# Reshaping a minibinder's interface with a bacterial transposase

The target is a bacterial transposase, or possibly one domain of it.

Target sequence: MMKRFAEGASRIFLACGFTDFRKQIPGLVATVTLNFKLDPYNSSYVFIFCNRRKDSIKVLRYDYNGFVLATKKLLDDMKFQWPRTPDEVKEITFQQVEWLLQGLEIDQKKAHHQVKIDHKNGCF

Starting binder: QPLDREYVFRIPVTVEEVVGLSDEELIEFSRRLYAQASPEAAEQLREDLEDEDEVEREERRRRGQ

This is the structural model for those sequences.
């Protein structure tokens, strides 16, 4: 469910740092509008937030005449590895969403290079 | 992750209704809005409120009050 939500978006925005989930859709919409200065009504955009415990994410998307909020909660004390950058919001790729959902950081500098390139055998 | 829970809700809200509200006003607006939407939405909000209250208690303990 969560992957399909992000996969259909043209642009994916990640809220860096922690978000207070008590404010729900109203608070997230206000954050997108006031803090990120992005259009929350653009149905091609997806906004992803993480709570302070790092065990839950919420995905916000406008769908025709309402906001849809998808929530994923991890069990057994598992946590997301959420970025803490100086920017309030960061545009990310669907691949980075997949890494986050696997419990990985969004920056995987060596993963594809070391796994895909062993030696020159494929050059023939 | 093999152990997780997922929830999805649709709520009709406008930007005009939420901009300019304080955090406490947004929480109260969400209580009213979710209670009108469904019992499941109201329960989801209650769970999120409890989770965030736990975080604040843990933070006070770490700081020594």
């Amino acid at each position: 469910m969560m992957k399909r939500f992000a996969e259909g978006a043209s642009r994916i925005f990640l809220a860096c740092g922690f978000t207070d989930f008590r404010k729900q859709i109203p608070g997230l919409v206000a954050t997108v509008t006031l803090n990120f200065k992005l259009d929350p009504y653009n149905s091609s955009y997806v906004f992803i937030f993480c709570n302070r415990r790092k065990d839950s994410i919420k995905v916000l998307r406008y769908d025709y005449n309402g906001f849809v909020l998808a929530t994923k909660k991890l069990l057994d004390d598992m946590k997301f590895q959420w970025p803490r950058t100086p920017d309030e919001v960061k545009e990310i790729t669907f691949q980075q969403v997949e890494w986050l959902l696997q419990g990985l950081e969004i920056d995987q500098k060596k993963a594809h290079h070391q796994v895909k390139i062993d030696h020159k055998n494929g050059c023939f | 992750q093999p152990l997780d829970r997922e929830y999805v809700f649709r709520i009709p809200v406008t930007v005009e209704e939420v901009v300019g509200l304080s955090d406490e006003e947004l929480i109260e607006f969400s209580r009213r809005l979710y209670a009108q939407a469904s019992p499941e939405a109201a329960e989801q909000l209650r769970e999120d409120l409890e989770d965030e209250d736990e975080v604040e208690r843990e933070e006070r303990r770490r700081r020594g009050q």

All structures and outcomes here are computed predictions about the binding interface, not measurements.

## The strand and the helices

The first design swaps binder R to W at position 5 and V to Y at position 13. In the starting binder, our first baseline, strand residue R5 pairs its backbone with target K73 and touches L75, while loop residue V13 meets target I25. Under these swaps, predicted affinity drops sharply. W5 lies among target M2, I57, V59 and A70 to K72, and Y13 reaches target I25, P26 and F67. Backbone bonds to target K73 and L75 vanish, suggesting a displaced strand.

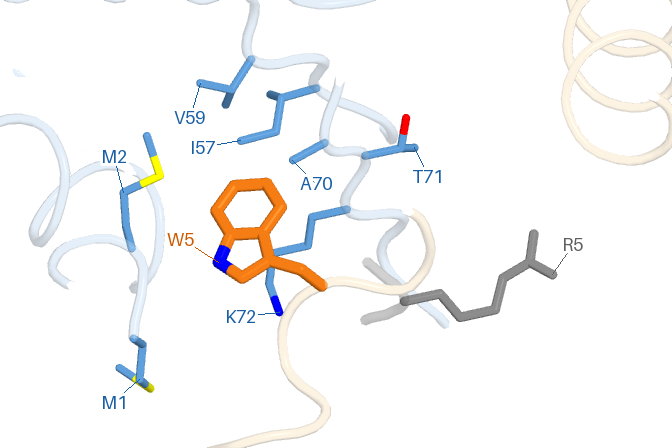
R to W at position 5 near target M2, I57 and V59, with the old binder overlaid on the new pose (old side chain gray, new orange, target blue). Dashes in these pictures mark polar contacts in a single prediction; the text follows the consensus of the predictions, so the two can differ.

The next design swaps R to E at position 5 and E to Y at position 52. R5 meets target K73 and L75; E52, in the second helix, touches target R22 and forms a salt bridge with R52, but lies near the negative D20. Grafting both onto the baseline improves its predicted grip, and they carry forward. E5 keeps the strand contacts, and Y52 rests against target D20 and R22. Relief of charge repulsion may help, though neither swap is tested alone.

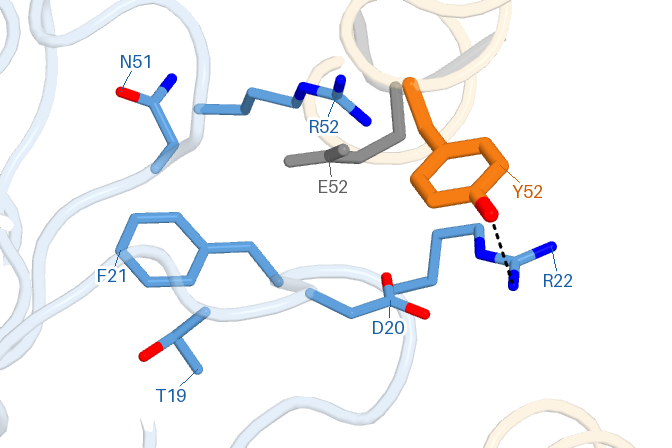
E to Y at position 52, beside target D20, R22 and R52.

Now come Y to R at position 34, in the first helix, and L to E at position 45, in the second. Both old residues touch target Q24, and Y34 hydrogen-bonds to it and to the target's I25 backbone. This variant is predicted to be strongly affinity-lowering. The binder cannot be placed reliably, so its new contacts are unknown. Charged groups may be costly to bury around Q24.

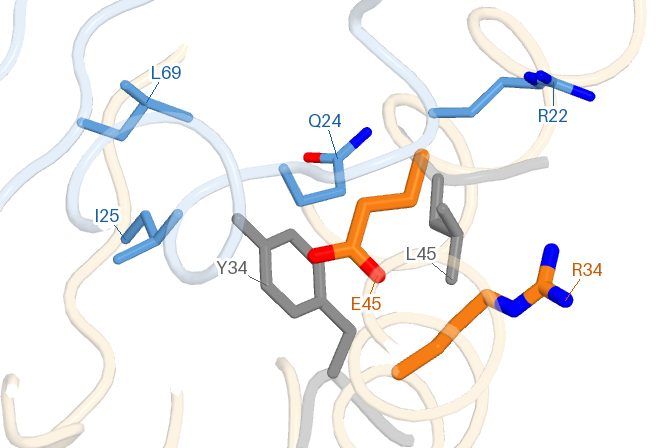
Y to R at position 34 and L to E at position 45, near target Q24 and I25.

Within the first helix, a design swaps D to K at position 23 and L to Y at position 26. D23 forms a salt bridge with target K23, and L26 lies against target K23, P26 and G27. Once these swaps are made, the binder is expected to grip far more loosely than the baseline. No trustworthy arrangement emerges. Plausibly, lysine turns attraction into repulsion while tyrosine crowds the helix.

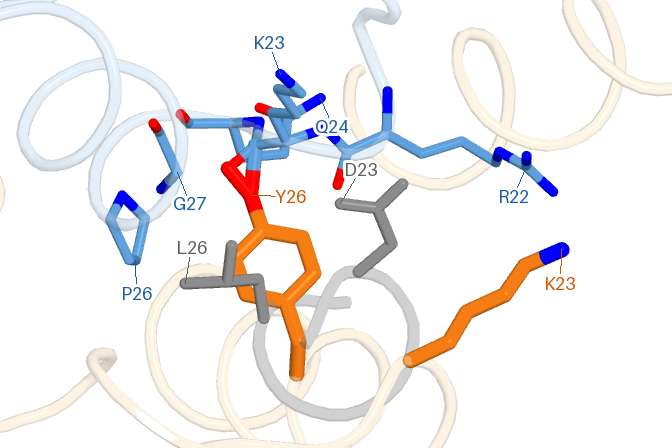
D to K at position 23 and L to Y at position 26, near target K23, P26 and G27.

Farther along, L to F at position 33 replaces a residue that only grazes target P26. Under this swap, predicted affinity falls steeply. F33 finds no consistent partner on the target, and binder E59 loses touch with target R52. These small changes do not explain so large a loss.

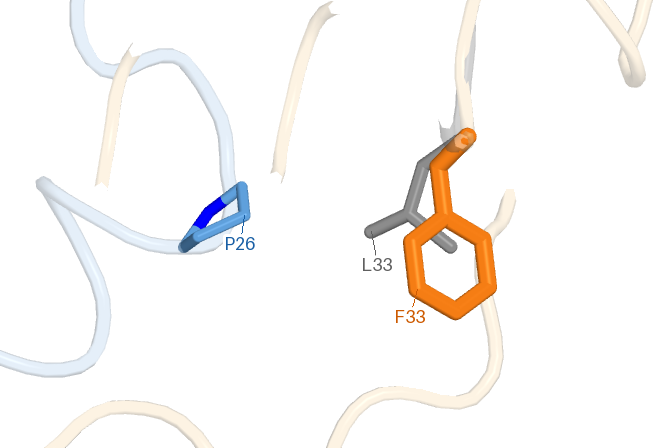
L to F at position 33, beside target P26.

Another design swaps S to V at position 30 and L to R at position 49. S30 hydrogen-bonds to the backbone of target K23 and touches Q24 and P26; L49 leans on target R22. Adding the pair to the baseline loosens its modelled grip. V30 stays in contact but lacks the hydroxyl for that bond, R49 puts a positive charge beside target R22, and binder I27 loses target R22 and K23. Either swap could be responsible.

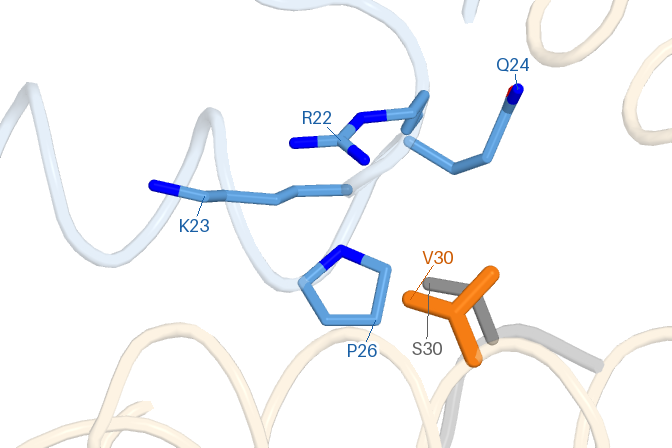
S to V at position 30, near target K23, Q24 and P26.

Next are E to D at position 5 and L to M at position 26. E5 pairs with target K73 and touches L75, while L26 covers target K23, P26 and G27. The variant is computed to be affinity-lowering. D5 loses the backbone pairing and merely brushes the target, and M26 misses target P26. Aspartate's weak preference for strands may contribute, as may the loss of leucine's branched shape.

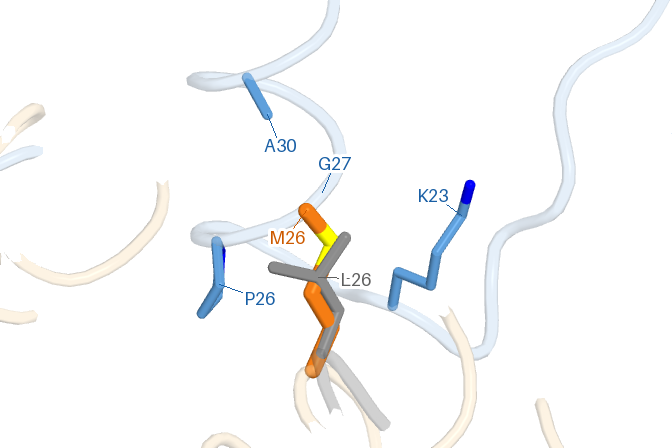
L to M at position 26, near target K23, P26 and G27.

## The strand and its adjoining loop

In the loop, V to Y at position 15 replaces a valine that nestles against target T33, P40 and Y41 and bonds to Y41 through its backbone. With this swap, the binder is predicted to hold far more loosely than the baseline. Y15 keeps T33 and Y41 but loses P40, while binder V18 and V19 lose target V29 and L34, respectively. The ring probably pushes the loop out of its seat.

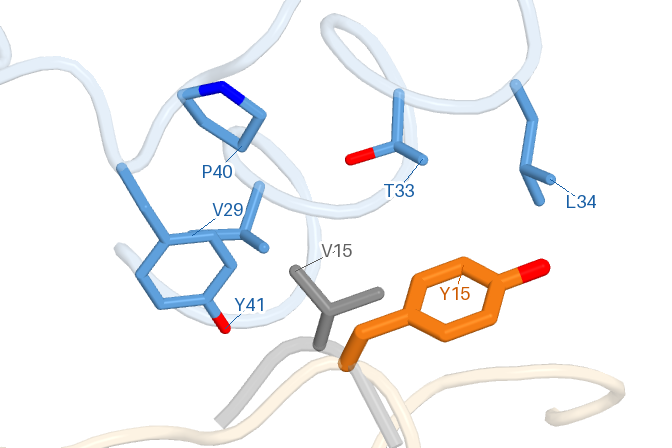
V to Y at position 15, among target T33, P40 and Y41.

The following design swaps D to S at position 4 and P to N at position 12. D4 touches target K72 and L74, forming a salt bridge with K72; P12 skims target N65 and G66. Under these swaps, predicted affinity rises, and both join the baseline. S4 keeps its neighbors without the salt bridge, N12 settles against target G66, and binder R10 reaches target N65. Removing proline may relax the loop, though the swaps' effects cannot be separated.

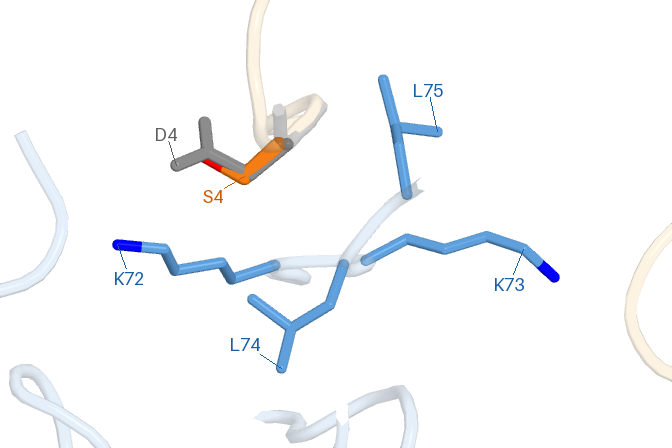
D to S at position 4, beside target K72 and L74.

At the strand's end, I to F at position 11 changes a residue that touches target I25 and pairs with the backbone of F67. Grafting it onto the baseline leaves the predicted grip about the same, so I11 stays. F11 makes the same contacts, suggesting that the ring fits but adds little.

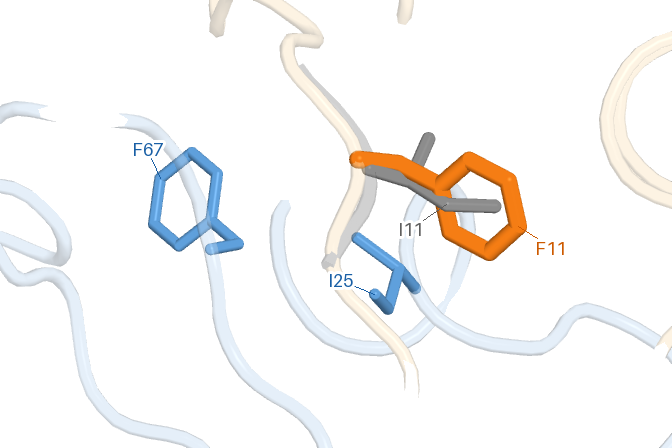
I to F at position 11, beside target I25 and F67.

Nearby, V to F at position 13 replaces a valine that now touches target F67. This variant is predicted to lower affinity. F13 additionally reaches target I25, P26 and V29, but binder V18 loses target V29 and A30. The ring appears to gain contacts at a neighbor's expense.

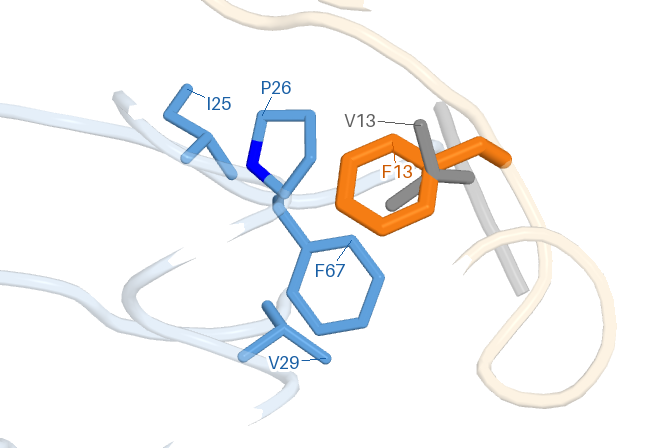
V to F at position 13, among target I25, P26, V29 and F67.

Back in the strand, E to K at position 6 reverses the charge of a residue salt-bridged to target K72. Once it is made, the binder is expected to grip more loosely than the baseline. K6 pairs its backbone with target T71, and binder S4 replaces E5 as the partner of target K73. The strand seems to slip out of register, perhaps repelled by K72.

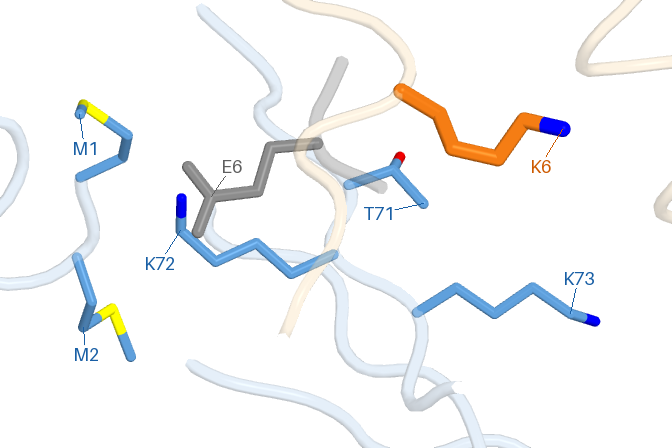
E to K at position 6, near target T71, K72 and K73.

Then V to F at position 8 enlarges a strand residue resting on target A70. Under this swap, predicted affinity hardly moves, and V8 is retained. F8 keeps A70 and extends to target M1 and F5, but that extra surface apparently contributes little.

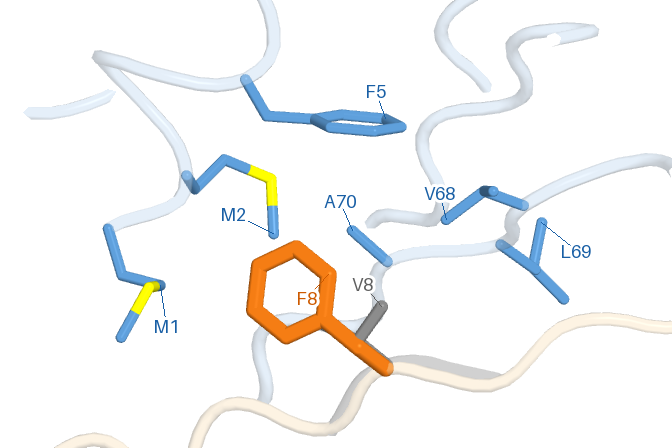
V to F at position 8, near target M1, F5 and A70.

A further design combines E to K at position 6 with V to E at position 15. E6 forms the salt bridge with target K72, and V15 sits against target T33, P40 and Y41. Grafting both onto the baseline weakens its computed grip. The strand pairing shifts again, and E15 hydrogen-bonds to target T33 but loses P40. Since K6 alone lowers predicted affinity, the share owed to E15 is unclear.

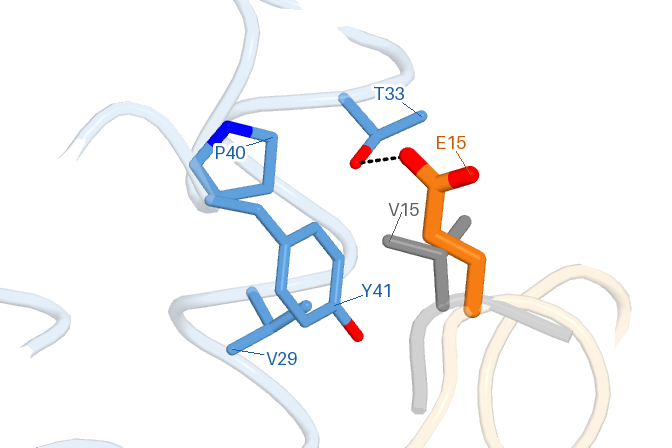
V to E at position 15, beside target T33, P40 and Y41.

## Across the loop, helices and strand

Here the swaps are V to F at position 18 and S to R at position 30. V18 touches target P26, V29 and A30, while S30 bonds to the backbone of target K23. The variant is modelled as strongly affinity-lowering. Its position on the target is too uncertain to read contacts from, but either bulky replacement may overfill a close-fitting site.

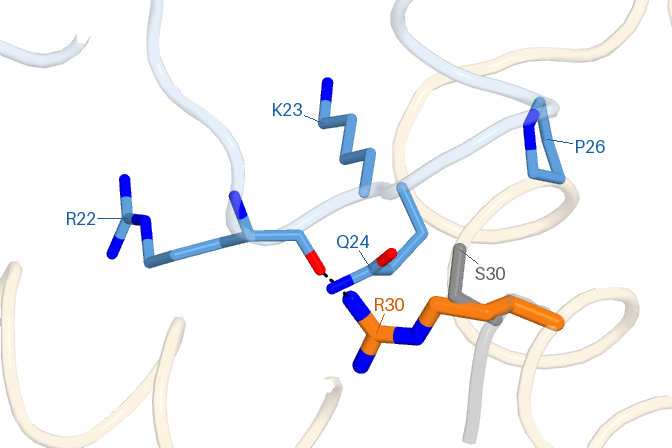
S to R at position 30, near target K23, Q24 and P26.

Another pairing is V to L at position 15 and D to Y at position 51. V15 contacts target T33, P40 and Y41; D51 forms a salt bridge with target R53, near the negative D55. With both made, the binder is predicted to hold less tightly than the baseline. Y51 touches target N51 and R53, trading the salt bridge for a bond to the R53 backbone. L15 loses target P40, and the loop releases target V29 and L34, as it does with Y15. Even modest extra bulk may unseat this loop.

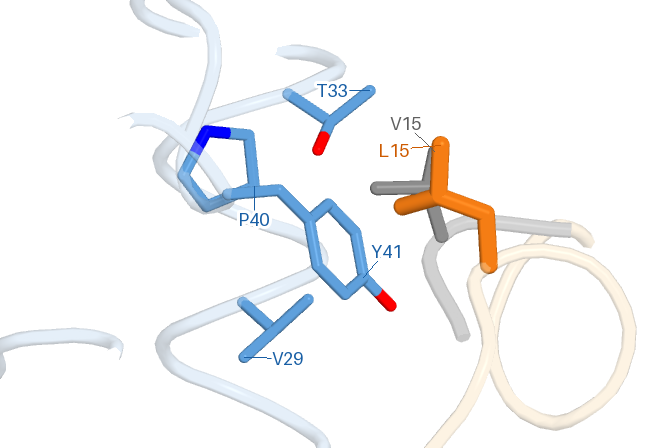
V to L at position 15, among target V29, T33, P40 and Y41.

In the strand, Y to R at position 7 replaces a tyrosine that lies against target T71 and pairs with its backbone. Under this swap, predicted affinity moves upward, and R7 enters the baseline. It keeps only the backbone bond, while binder Q44 now touches and hydrogen-bonds to target T71, and binder F9 settles against target L69. Removing the ring may let these neighbors approach.

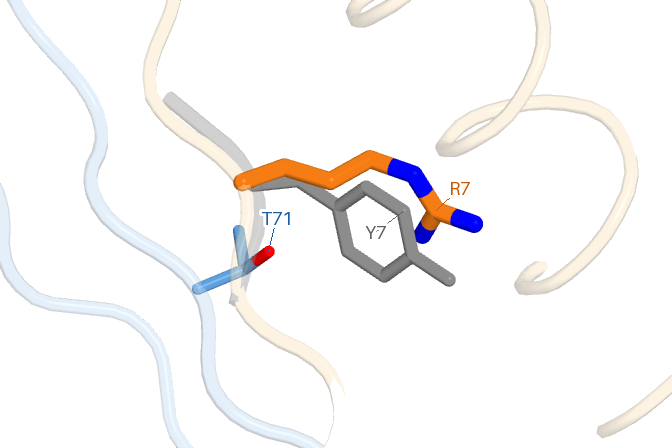
Y to R at position 7, beside target T71.

## What this target wants from a binder

Best design overall: QPLSEERVFRINVTVEEVVGLSDEELIEFSRRLYAQASPEAAEQLREDLEDYDEVEREERRRRGQ

It carries S4, E5, R7, N12 and Y52, has a confidently modelled interface, and is predicted to bind far better than the start.

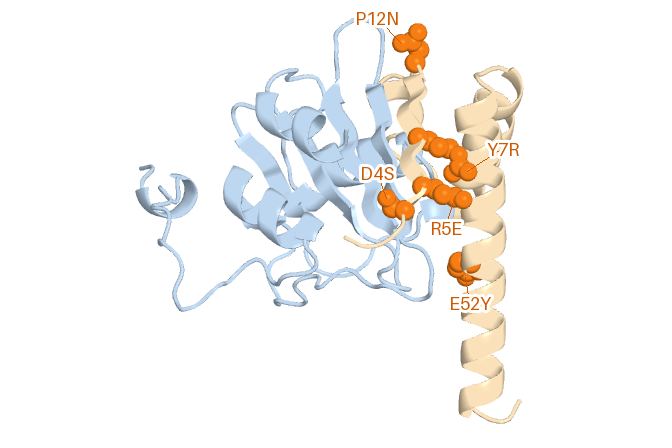
The whole final complex, with the target pale blue, the binder pale orange and side chains that differ from the start as orange spheres.

The predictions favor a binder strand held in register, with positions 3, 5, 7, 9 and 11 pairing with the backbones of target L75, K73, T71, L69 and F67. They prefer glutamate to lysine at position 6, facing target K72, and arginine to tyrosine at 7. Positions 8 and 11 accept phenylalanine without clear benefit. S4 with N12, and E5 with a neutral Y52 beside target D20, are supported only as pairs.

In the loop, they favor compact hydrophobic residues: valine at 13, at 15 against target T33, P40 and Y41, and probably at 18. Around target R22 to G27, they favor keeping the binder's acidic D23, small hydrogen-bonding S30, aromatic Y34 and leucines at 26, 45 and 49, though this evidence comes from paired swaps. Binder L33 is also preferred to phenylalanine, despite its scant contact.

The predictions disfavor swaps that shift the strand, crowd the loop, or bring new charge or bulk against target K23 to P26. An added contact is best judged by what its neighbors give up.